Our target was a PE domain-containing protein from Gordonia.

Target sequence: MPEPKLSVEADELLTAAADLDRLADRVERSVIGASDRKTIAAAGRDEVSVAVASSFDAVAQGFDDDAASGVLELRKLAATLRAQSTRIVGADEEIARSMRT

Starting binder sequence: MSKKLKKLTKLVDKLLDNEVIDYDEDNPKLSKFVDRSKKQAKQGVKIYEEYIKNVEDDDDEFEEEILKFLEAFLELAPLGIEINIVLKKIKKL

Co-folded model of the target and the binder:
């Protein structure tokens, strides 16, 4: 006989997996929107204008790279949680079957 | 100088002061992603602050690119909170 607590845990794992995929979708939308970035020319020729433009380009590229990595990790965790939910359901069914003999 | 850009910069700075996500030993790459995103947003705010103090001419193209970056971060800023909520639910299971 399956325990109600284990069934609730399996359902909560599926909900968490869906939440992680929705978060990954949000990250992907941000990266796609940011892909239009232009290399910024310094507004003036002074050292501060050149340094500001260069520093911003580096930060923007790093942000895009990290966002792509984050999408991958969120999707991988979601898949792991779905697999764990499937294993919990399978274990409950095996226990219930063995108790019926 | 855009009023919108100044407002968004202050909002991002306030969000960065509200630490949300702890390191999760079971999800180190995910923890690294969130931490780096916060560090990059912090650097972007500093770059904007340097711009307004020191650059002689307004640059609409640069302000537009900063705006795009801050808006992208604002879409991602709650992510650390939401990830932490999901991870805490999983740990209670």
């Amino acid at each position: 006989m399956p325990e109600p607590k284990l069934s609730v845990e399996a359902d909560e794992l599926l909900t968490a997996a869906a939440d992680l995929d929705r978060l990954a979708d949000r990250v992907e939308r941000s990266v796609i929107g940011a892909s239009d970035r232009k290399t910024i020319a310094a507004a003036g020729r002074d050292e501060v204008s050149v340094a500001v433009a260069s520093s911003f380009d580096a930060v923007a590229q790093g942000f895009d790279d990290d966002a792509a990595s984050g999408v991958l990790e969120l999707r991988k965790l979601a898949a792991t949680l779905r697999a764990q939910s499937t294993r919990i359901v399978g274990a409950d069914e095996e226990i219930a079957r063995s108790m019926r003999t | 100088m855009s009023k919108k850009l100044k407002k968004l910069t202050k909002l991002v700075d306030k969000l960065l002061d509200n630490e949300v996500i702890d390191y999760d030993e079971d999800n180190p790459k995910l923890s690294k992603f969130v931490d780096r995103s916060k560090k990059q947003a912090k650097q972007g705010v500093k770059i904007y602050e340097e711009y307004i103090k020191n650059v002689e001419d307004d640059d609409d193209e640069f302000e537009e690119e900063i705006l795009k970056f801050l808006e992208a971060f604002l879409e991602l800023a709650p992510l650390g909170i939401e990830i932490n909520i999901v991870l805490k639910k999983i740990k209670k299971l």

Every structure and every effect on binding that follows was predicted by computer, not measured.

## Round 1: E50M/E82L/I83F/L93H

We begin with E50M/E82L/I83F/L93H. Binder E82 formed a salt bridge with target R26 and lay against L23. Binder I83 touched target L74, L93 met target E12 and L13, and E50 grazed target V52.

Predicted affinity fell far below that of the starting design, which was kept. No reliable binding arrangement emerged, so we can only suspect the lost salt bridge or crowding by the new ring.

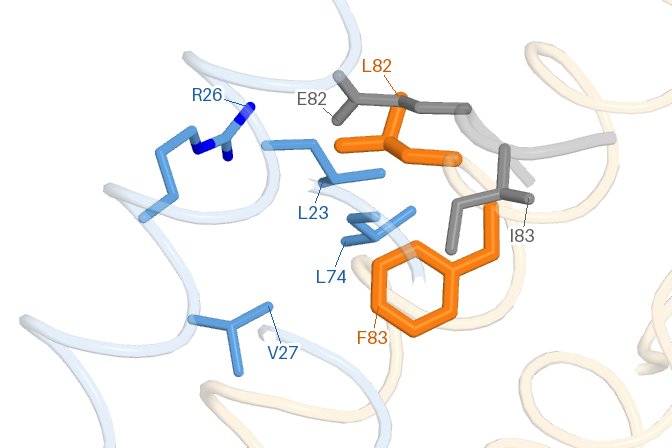
I83F and E82L, with old side chains gray, new ones orange, and target L23, R26, V27 and L74 blue. These views use one predicted model apiece and draw its polar contacts as dashes; only those that persist from model to model count as bonds in the text.

## Round 2: Q43E/F69L/L79I/V86L

Next came Q43E/F69L/L79I/V86L. The binder's F69 sat on a hydrophobic patch formed by target F56, V59 and F63. Its Q43 touched target V59, L79 target V27, and V86 target A16 and L20.

This variant outperformed the start in silico and became the best design so far. L69 now met target R37 and F56, I79 added target L23 and R26, L86 added target D19, and E43 kept its partner. Broader packing along the binder's third helix may explain the gain, though no mutation was tested alone.

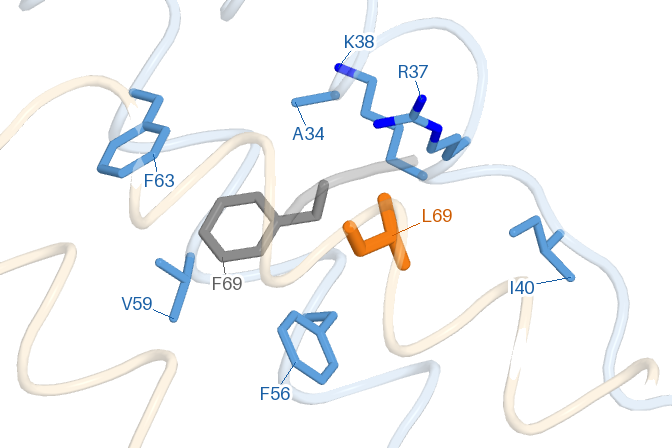
F69L among target R37, F56, V59 and F63.

## Round 3: N27W/Q40N/L69F/L86R

N27W/Q40N/L69F/L86R revisited both new leucines, L69 on target R37 and F56, and L86 on target A16, D19 and L20. Binder Q40 had hydrogen-bonded to target D66 and the G62 backbone, while N27 brushed target L77.

The set was predicted to impair binding and was dropped. W27 packed against target L77 and F69 spread more widely, but N40 lost the hydrogen bonds. R86 formed a salt bridge with target D19 while leaving A16 and L20, probably a poor exchange for hydrophobic packing.

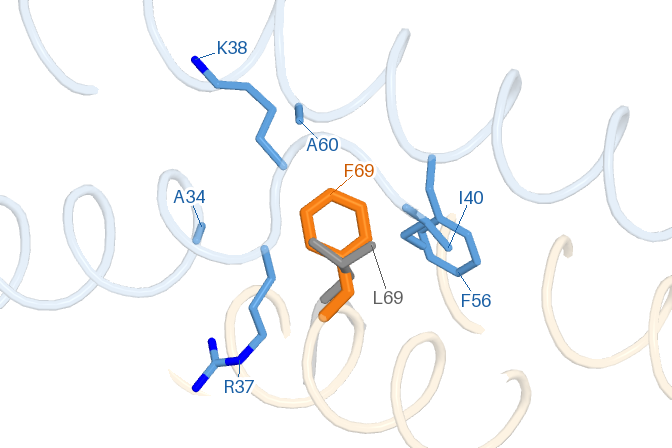
L69F beside target R37, K38, I40, F56 and A60.

## Round 4: R36Q/I66A/L69K/L76I

Now consider R36Q/I66A/L69K/L76I. Binder R36 paired with target D66. On the third helix, I66 touched target V52 and F56, L69 target R37 and F56, and L76 target V27 and F63.

The result scored below the best design so far. K69 found a salt bridge with target D64, but Q36 lost the one with target D66, A66 left target V52, and I76 left target V27. Those losses apparently outweighed the new charge pair.

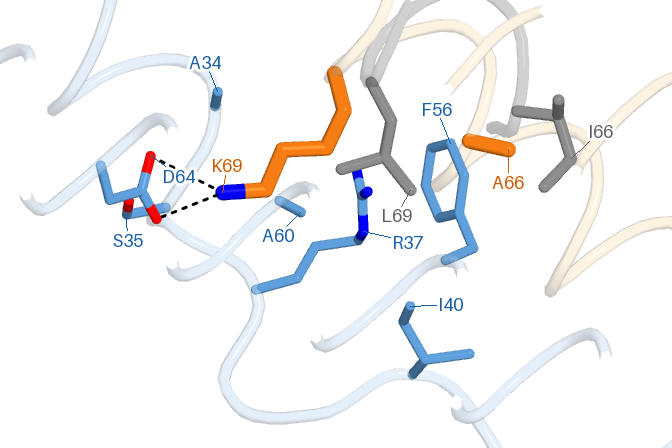
L69K and I66A near target A34, F56, A60 and D64.

## Round 5: F62Y/K68R/E82Q

F62Y/K68R/E82Q exchanged each residue for a close relative. Binder F62 had touched target R45 and S49, K68 lay against target R37, and E82 bridged to target R26.

Predicted affinity fell. Y62 added hydrogen bonds to target S49 and the A41 backbone, but R68 put positive charge close to target R37, and Q82 reduced the salt bridge to a hydrogen bond. Poorer electrostatics beside those target arginines was a plausible cause.

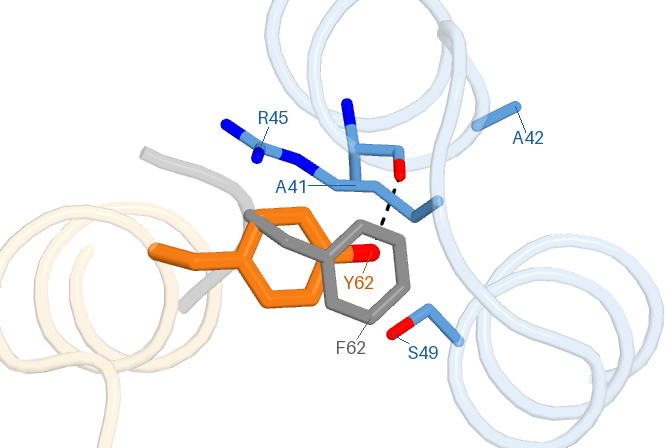
F62Y with target A41, R45 and S49.

## Round 6: K29N/G44K/N54L

K29N/G44K/N54L takes us to the binder's second helix, where K29 touched target E73, G44 skimmed target F56, and N54 met target V48.

This variant underperformed badly in silico. N29 hydrogen-bonded to target E73 and K44 reached target V59, while L54 had no lasting partner. Binder L70 and F73 lost contact with target F56 and V59, respectively, suggesting that a long, charged chain in place of glycine disturbed the nearby packing.

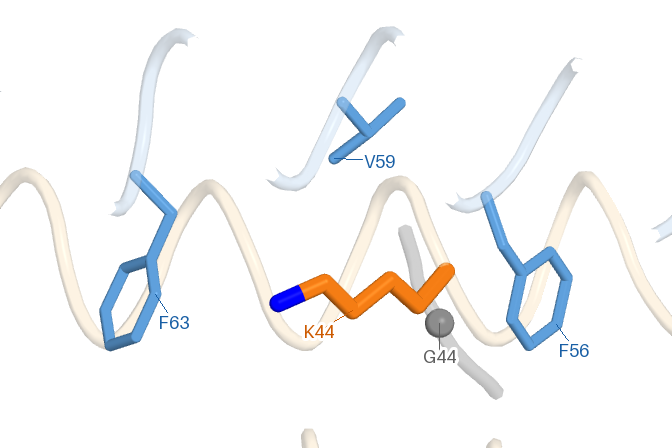
G44K facing target F56, V59 and F63.

## Round 7: N54F/L69Y/F73R/I90M

In N54F/L69Y/F73R/I90M, the outgoing F73 had covered target F56, V59, A60 and F63. Binder N54 touched target V48, L69 target R37 and F56, and I90 target A16 and L81.

The combination was predicted to be very damaging. F54 and Y69 kept the same partners, and M90 traded target A16 for L77. R73 bridged to target D64 but abandoned most of the hydrophobic patch, which probably needed nonpolar cover.

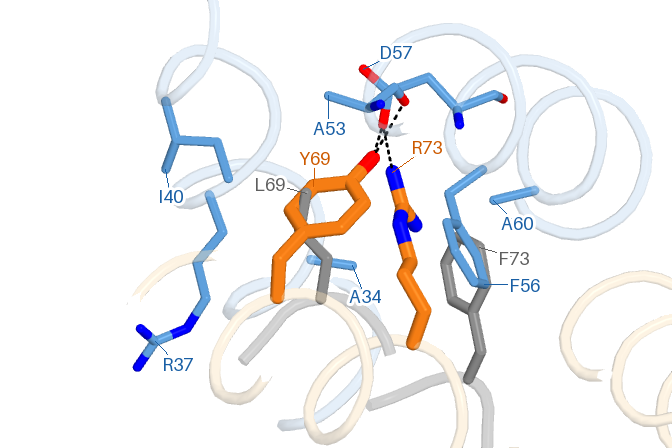
L69Y and F73R near target A34, R37, F56 and A60.

## Round 8: Q40M/A72S/F73Y/I83E

Q40M/A72S/F73Y/I83E changed F73 on that patch again, along with Q40, hydrogen-bonded to target G62 and D66, A72 on target A34, and I83 on target L74.

Predicted affinity dropped steeply. Y73 hardly reached the target, M40 packed without hydrogen bonds, and E83 moved from target L74 to L23. Although S72 gained a hydrogen bond to target R37, the added polarity at binder positions 73 and 83 likely suited their greasy surroundings poorly.

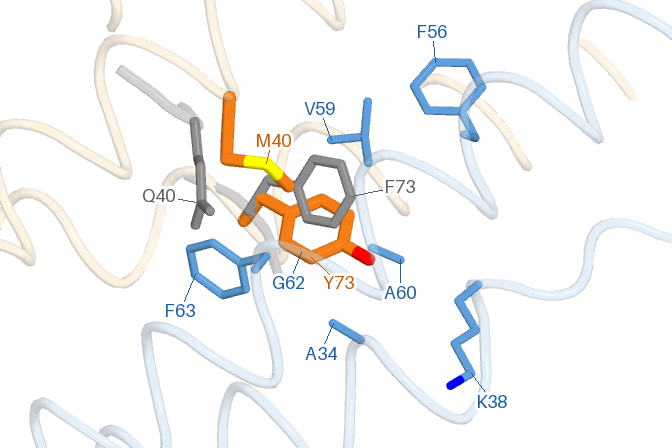
F73Y and Q40M with target K38, V59, A60 and F63.

## Round 9: I47M/D59F/I66K

Before I47M/D59F/I66K, binder I47 rested on target S55 and F56, D59 paired with target R45, and I66 touched target V52 and F56.

The variant scored far below the best design so far. M47 added target V59, but F59 found no stable contact and K66 retained only target F56. Removing a salt bridge while placing a charge against a hydrophobic surface could account for this.

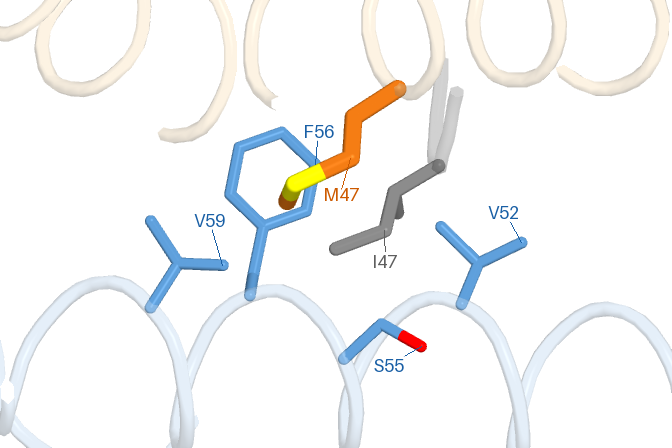
I47M beside target S55, F56 and V59.

## Round 10: I47L/K68L/F73M

I47L/K68L/F73M returned to familiar binder positions: I47 on target S55 and F56, K68 on target R37, and F73 across the central hydrophobic patch.

These mutations were predicted to improve binding and were carried forward. L47 kept its partners, L68 made no consistent contact, and M73 touched target V59 and F63. Binder L69 and A72 also gained target F63. Flexible methionine may have let its neighbors settle, and removing lysine may have eased repulsion from target R37, but we cannot separate the effects.

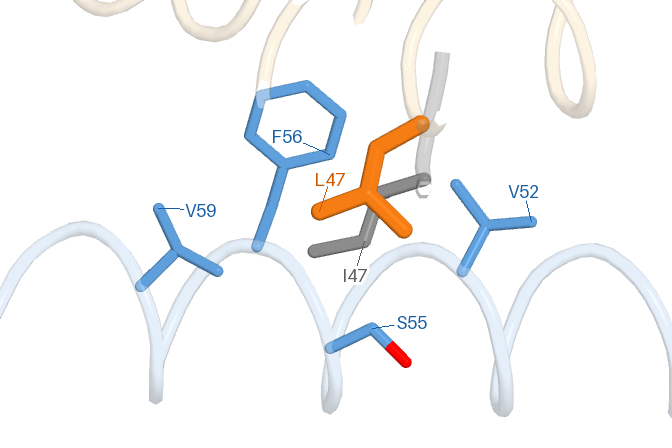
I47L against target S55, F56 and V59.

## Round 11: F33L/R36H/V55S/L93Y

The next set was F33L/R36H/V55S/L93Y. Binder F33 touched target V27, D66 and G70, and R36 bridged to that same D66. V55 grazed target S49, and L93 met target E12 and L13.

Predicted binding was severely impaired. H36, S55 and Y93 hydrogen-bonded to target D66, S49 and E12, respectively. However, L33 lost target V27, and target D66 lost both its salt bridge and its hydrogen bond from binder Q40, which may have mattered more.

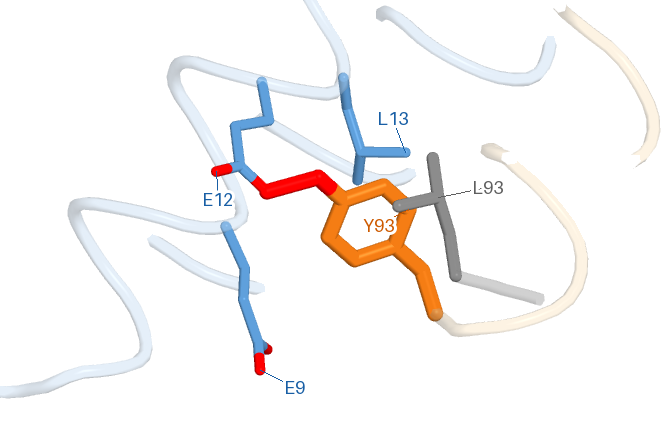
L93Y beside target E9, E12 and L13.

## Round 12: L47M/L76I/L87H/L93K

L47M/L76I/L87H/L93K replaced four binder leucines. L47 had touched target S55 and F56, L76 target V27 and F63, and L93 target E12 and L13, while L87 just reached target L77.

The variant underperformed by a wide computed margin. I76 and H87 kept similar contacts, but M47 lost target S55 and K93 disengaged. Loosened packing at these separate sites was a possible cause.

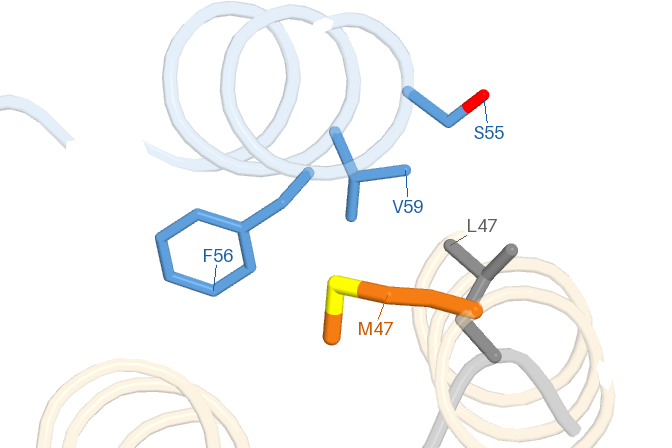
L47M near target S55, F56 and V59.

## Round 13: Q40M/E65F/L87A/L93F

Then came Q40M/E65F/L87A/L93F. Binder Q40 touched target F63 and hydrogen-bonded to D66, and E65 lay on target R37 and I40. L87 skimmed target L77, and L93 met target E12 and L13.

Predicted affinity plunged. The binder could not be placed with confidence, so there were no trustworthy new contacts to explain the fall.

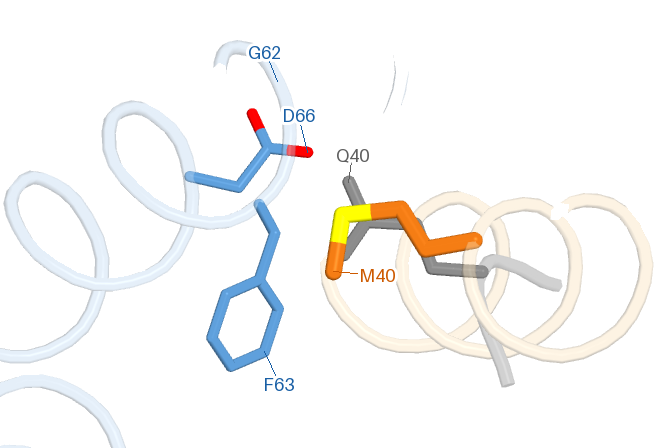
Q40M near target G62, F63 and D66, with the variant laid onto the earlier design's pose.

## Round 14: N27F/A72V/I83T

With N27F/A72V/I83T, the affected binder residues were N27, lightly touching target L77, A72 on target F63, and I83 on target L23 and L74.

This scored far below the best design so far. F27 packed against target L77, but V72 shifted to target A34, binder L69 lost target F63, and T83 scarcely reached its former partners. Extra bulk at 72 and a hydroxyl at 83 may each have weakened the hydrophobic fit.

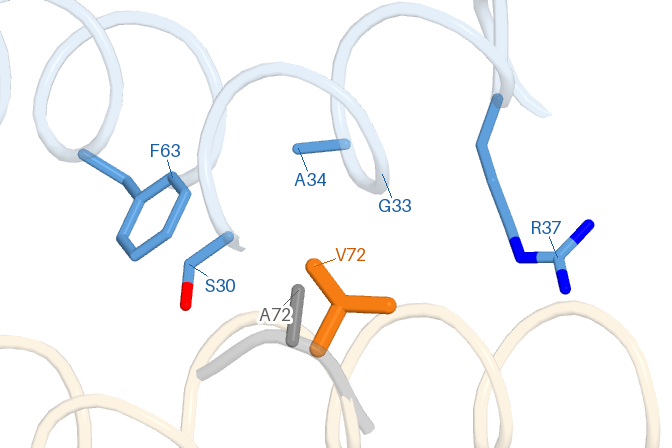
A72V among target S30, A34, R37 and F63.

## Round 15: Q40D/E61D/F62L

Q40D/E61D/F62L altered Q40, in contact with target F63 and D66, E61, which had no regular partner, and F62, on target I40, V52 and A53.

The set was predicted to be tolerated, leaving binding about level, and was not adopted. L62 preserved the packing and D61 gained a salt bridge with target K38, while D40 faced the like charge of target D66. Gain and penalty may have canceled.

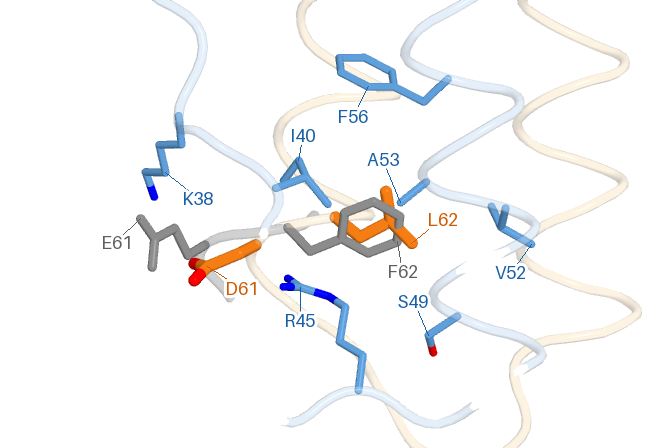
F62L and E61D with target K38, I40, V52 and A53.

## Round 16: L30K/Q40M/I66V/E82R

Ahead of L30K/Q40M/I66V/E82R, binder L30 lay on target E73, L74 and L77. Q40 hydrogen-bonded to target D66, I66 touched target F56, and E82 paired with target R26.

The mutations were predicted to be highly damaging, and no dependable complex emerged. From chemistry alone, we might suspect repulsion between R82 and target R26, or the charge of K30 beside the target's leucines.

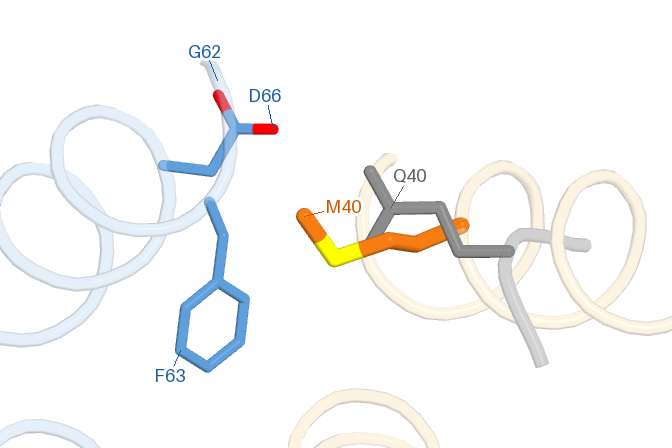
Q40M beside target G62, F63 and D66.

## Round 17: D60P/E65A/I83V

In D60P/E65A/I83V, binder D60 began the third helix without a steady target partner. E65 touched target R37 and I40, and I83 target L23 and L74.

Predicted affinity rose, and all three mutations were kept. A65 added target A41 and F56, V83 held the same partners, and P60 stayed off the interface. Nearby, binder D59 gained target G44 and E47. The small alanine perhaps allowed a closer approach, and proline may have suited the start of the helix, though neither was tested alone.

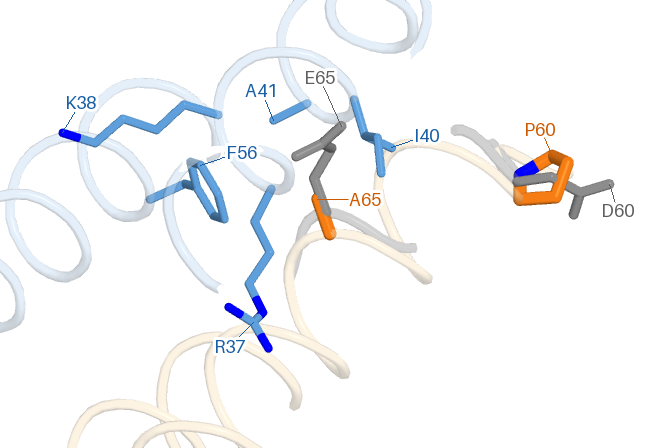
E65A and D60P near target R37, I40, A41 and F56.

## What this target wants

The best design overall carried Q43E/I47L/D60P/E65A/K68L/F69L/F73M/L79I/I83V/V86L. It far outperformed the start in silico, with a confidently predicted interface.

Final sequence: MSKKLKKLTKLVDKLLDNEVIDYDEDNPKLSKFVDRSKKQAKEGVKLYEEYIKNVEDDDPEFEEAILLLLEAMLELAPIGIEVNILLKKIKKL

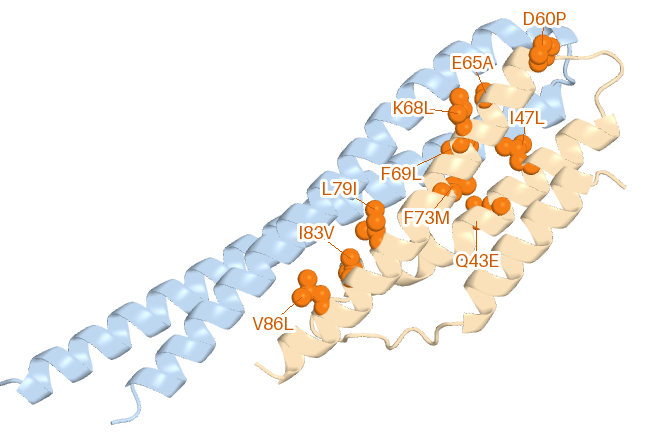
The final complex, with the target pale blue, the binder pale orange, and side chains that differ from the start as orange spheres.

So what should we take away, remembering that mutations always came in groups? The predictions favored nonpolar cover for target F56, V59 and F63: leucine at binder positions 47, 69 and 76, isoleucine at 66, methionine at 73, and small alanines at 65 and 72. Farther along, they favored aliphatic I79, V83, L86, I90 and L93 against the surface containing target L13, A16, L20, L23, V27 and L74.

They also favored keeping two salt bridges, binder R36 to target D66 and binder E82 to target R26. Variants fared worse in the predictions when they carried charge at binder positions 66, 69 or 86, polar groups at 73 or 83, methionine at 40 or 47, or a replacement for L93. Above all, the predictions argued against giving up hydrophobic packing for a new hydrogen bond or salt bridge.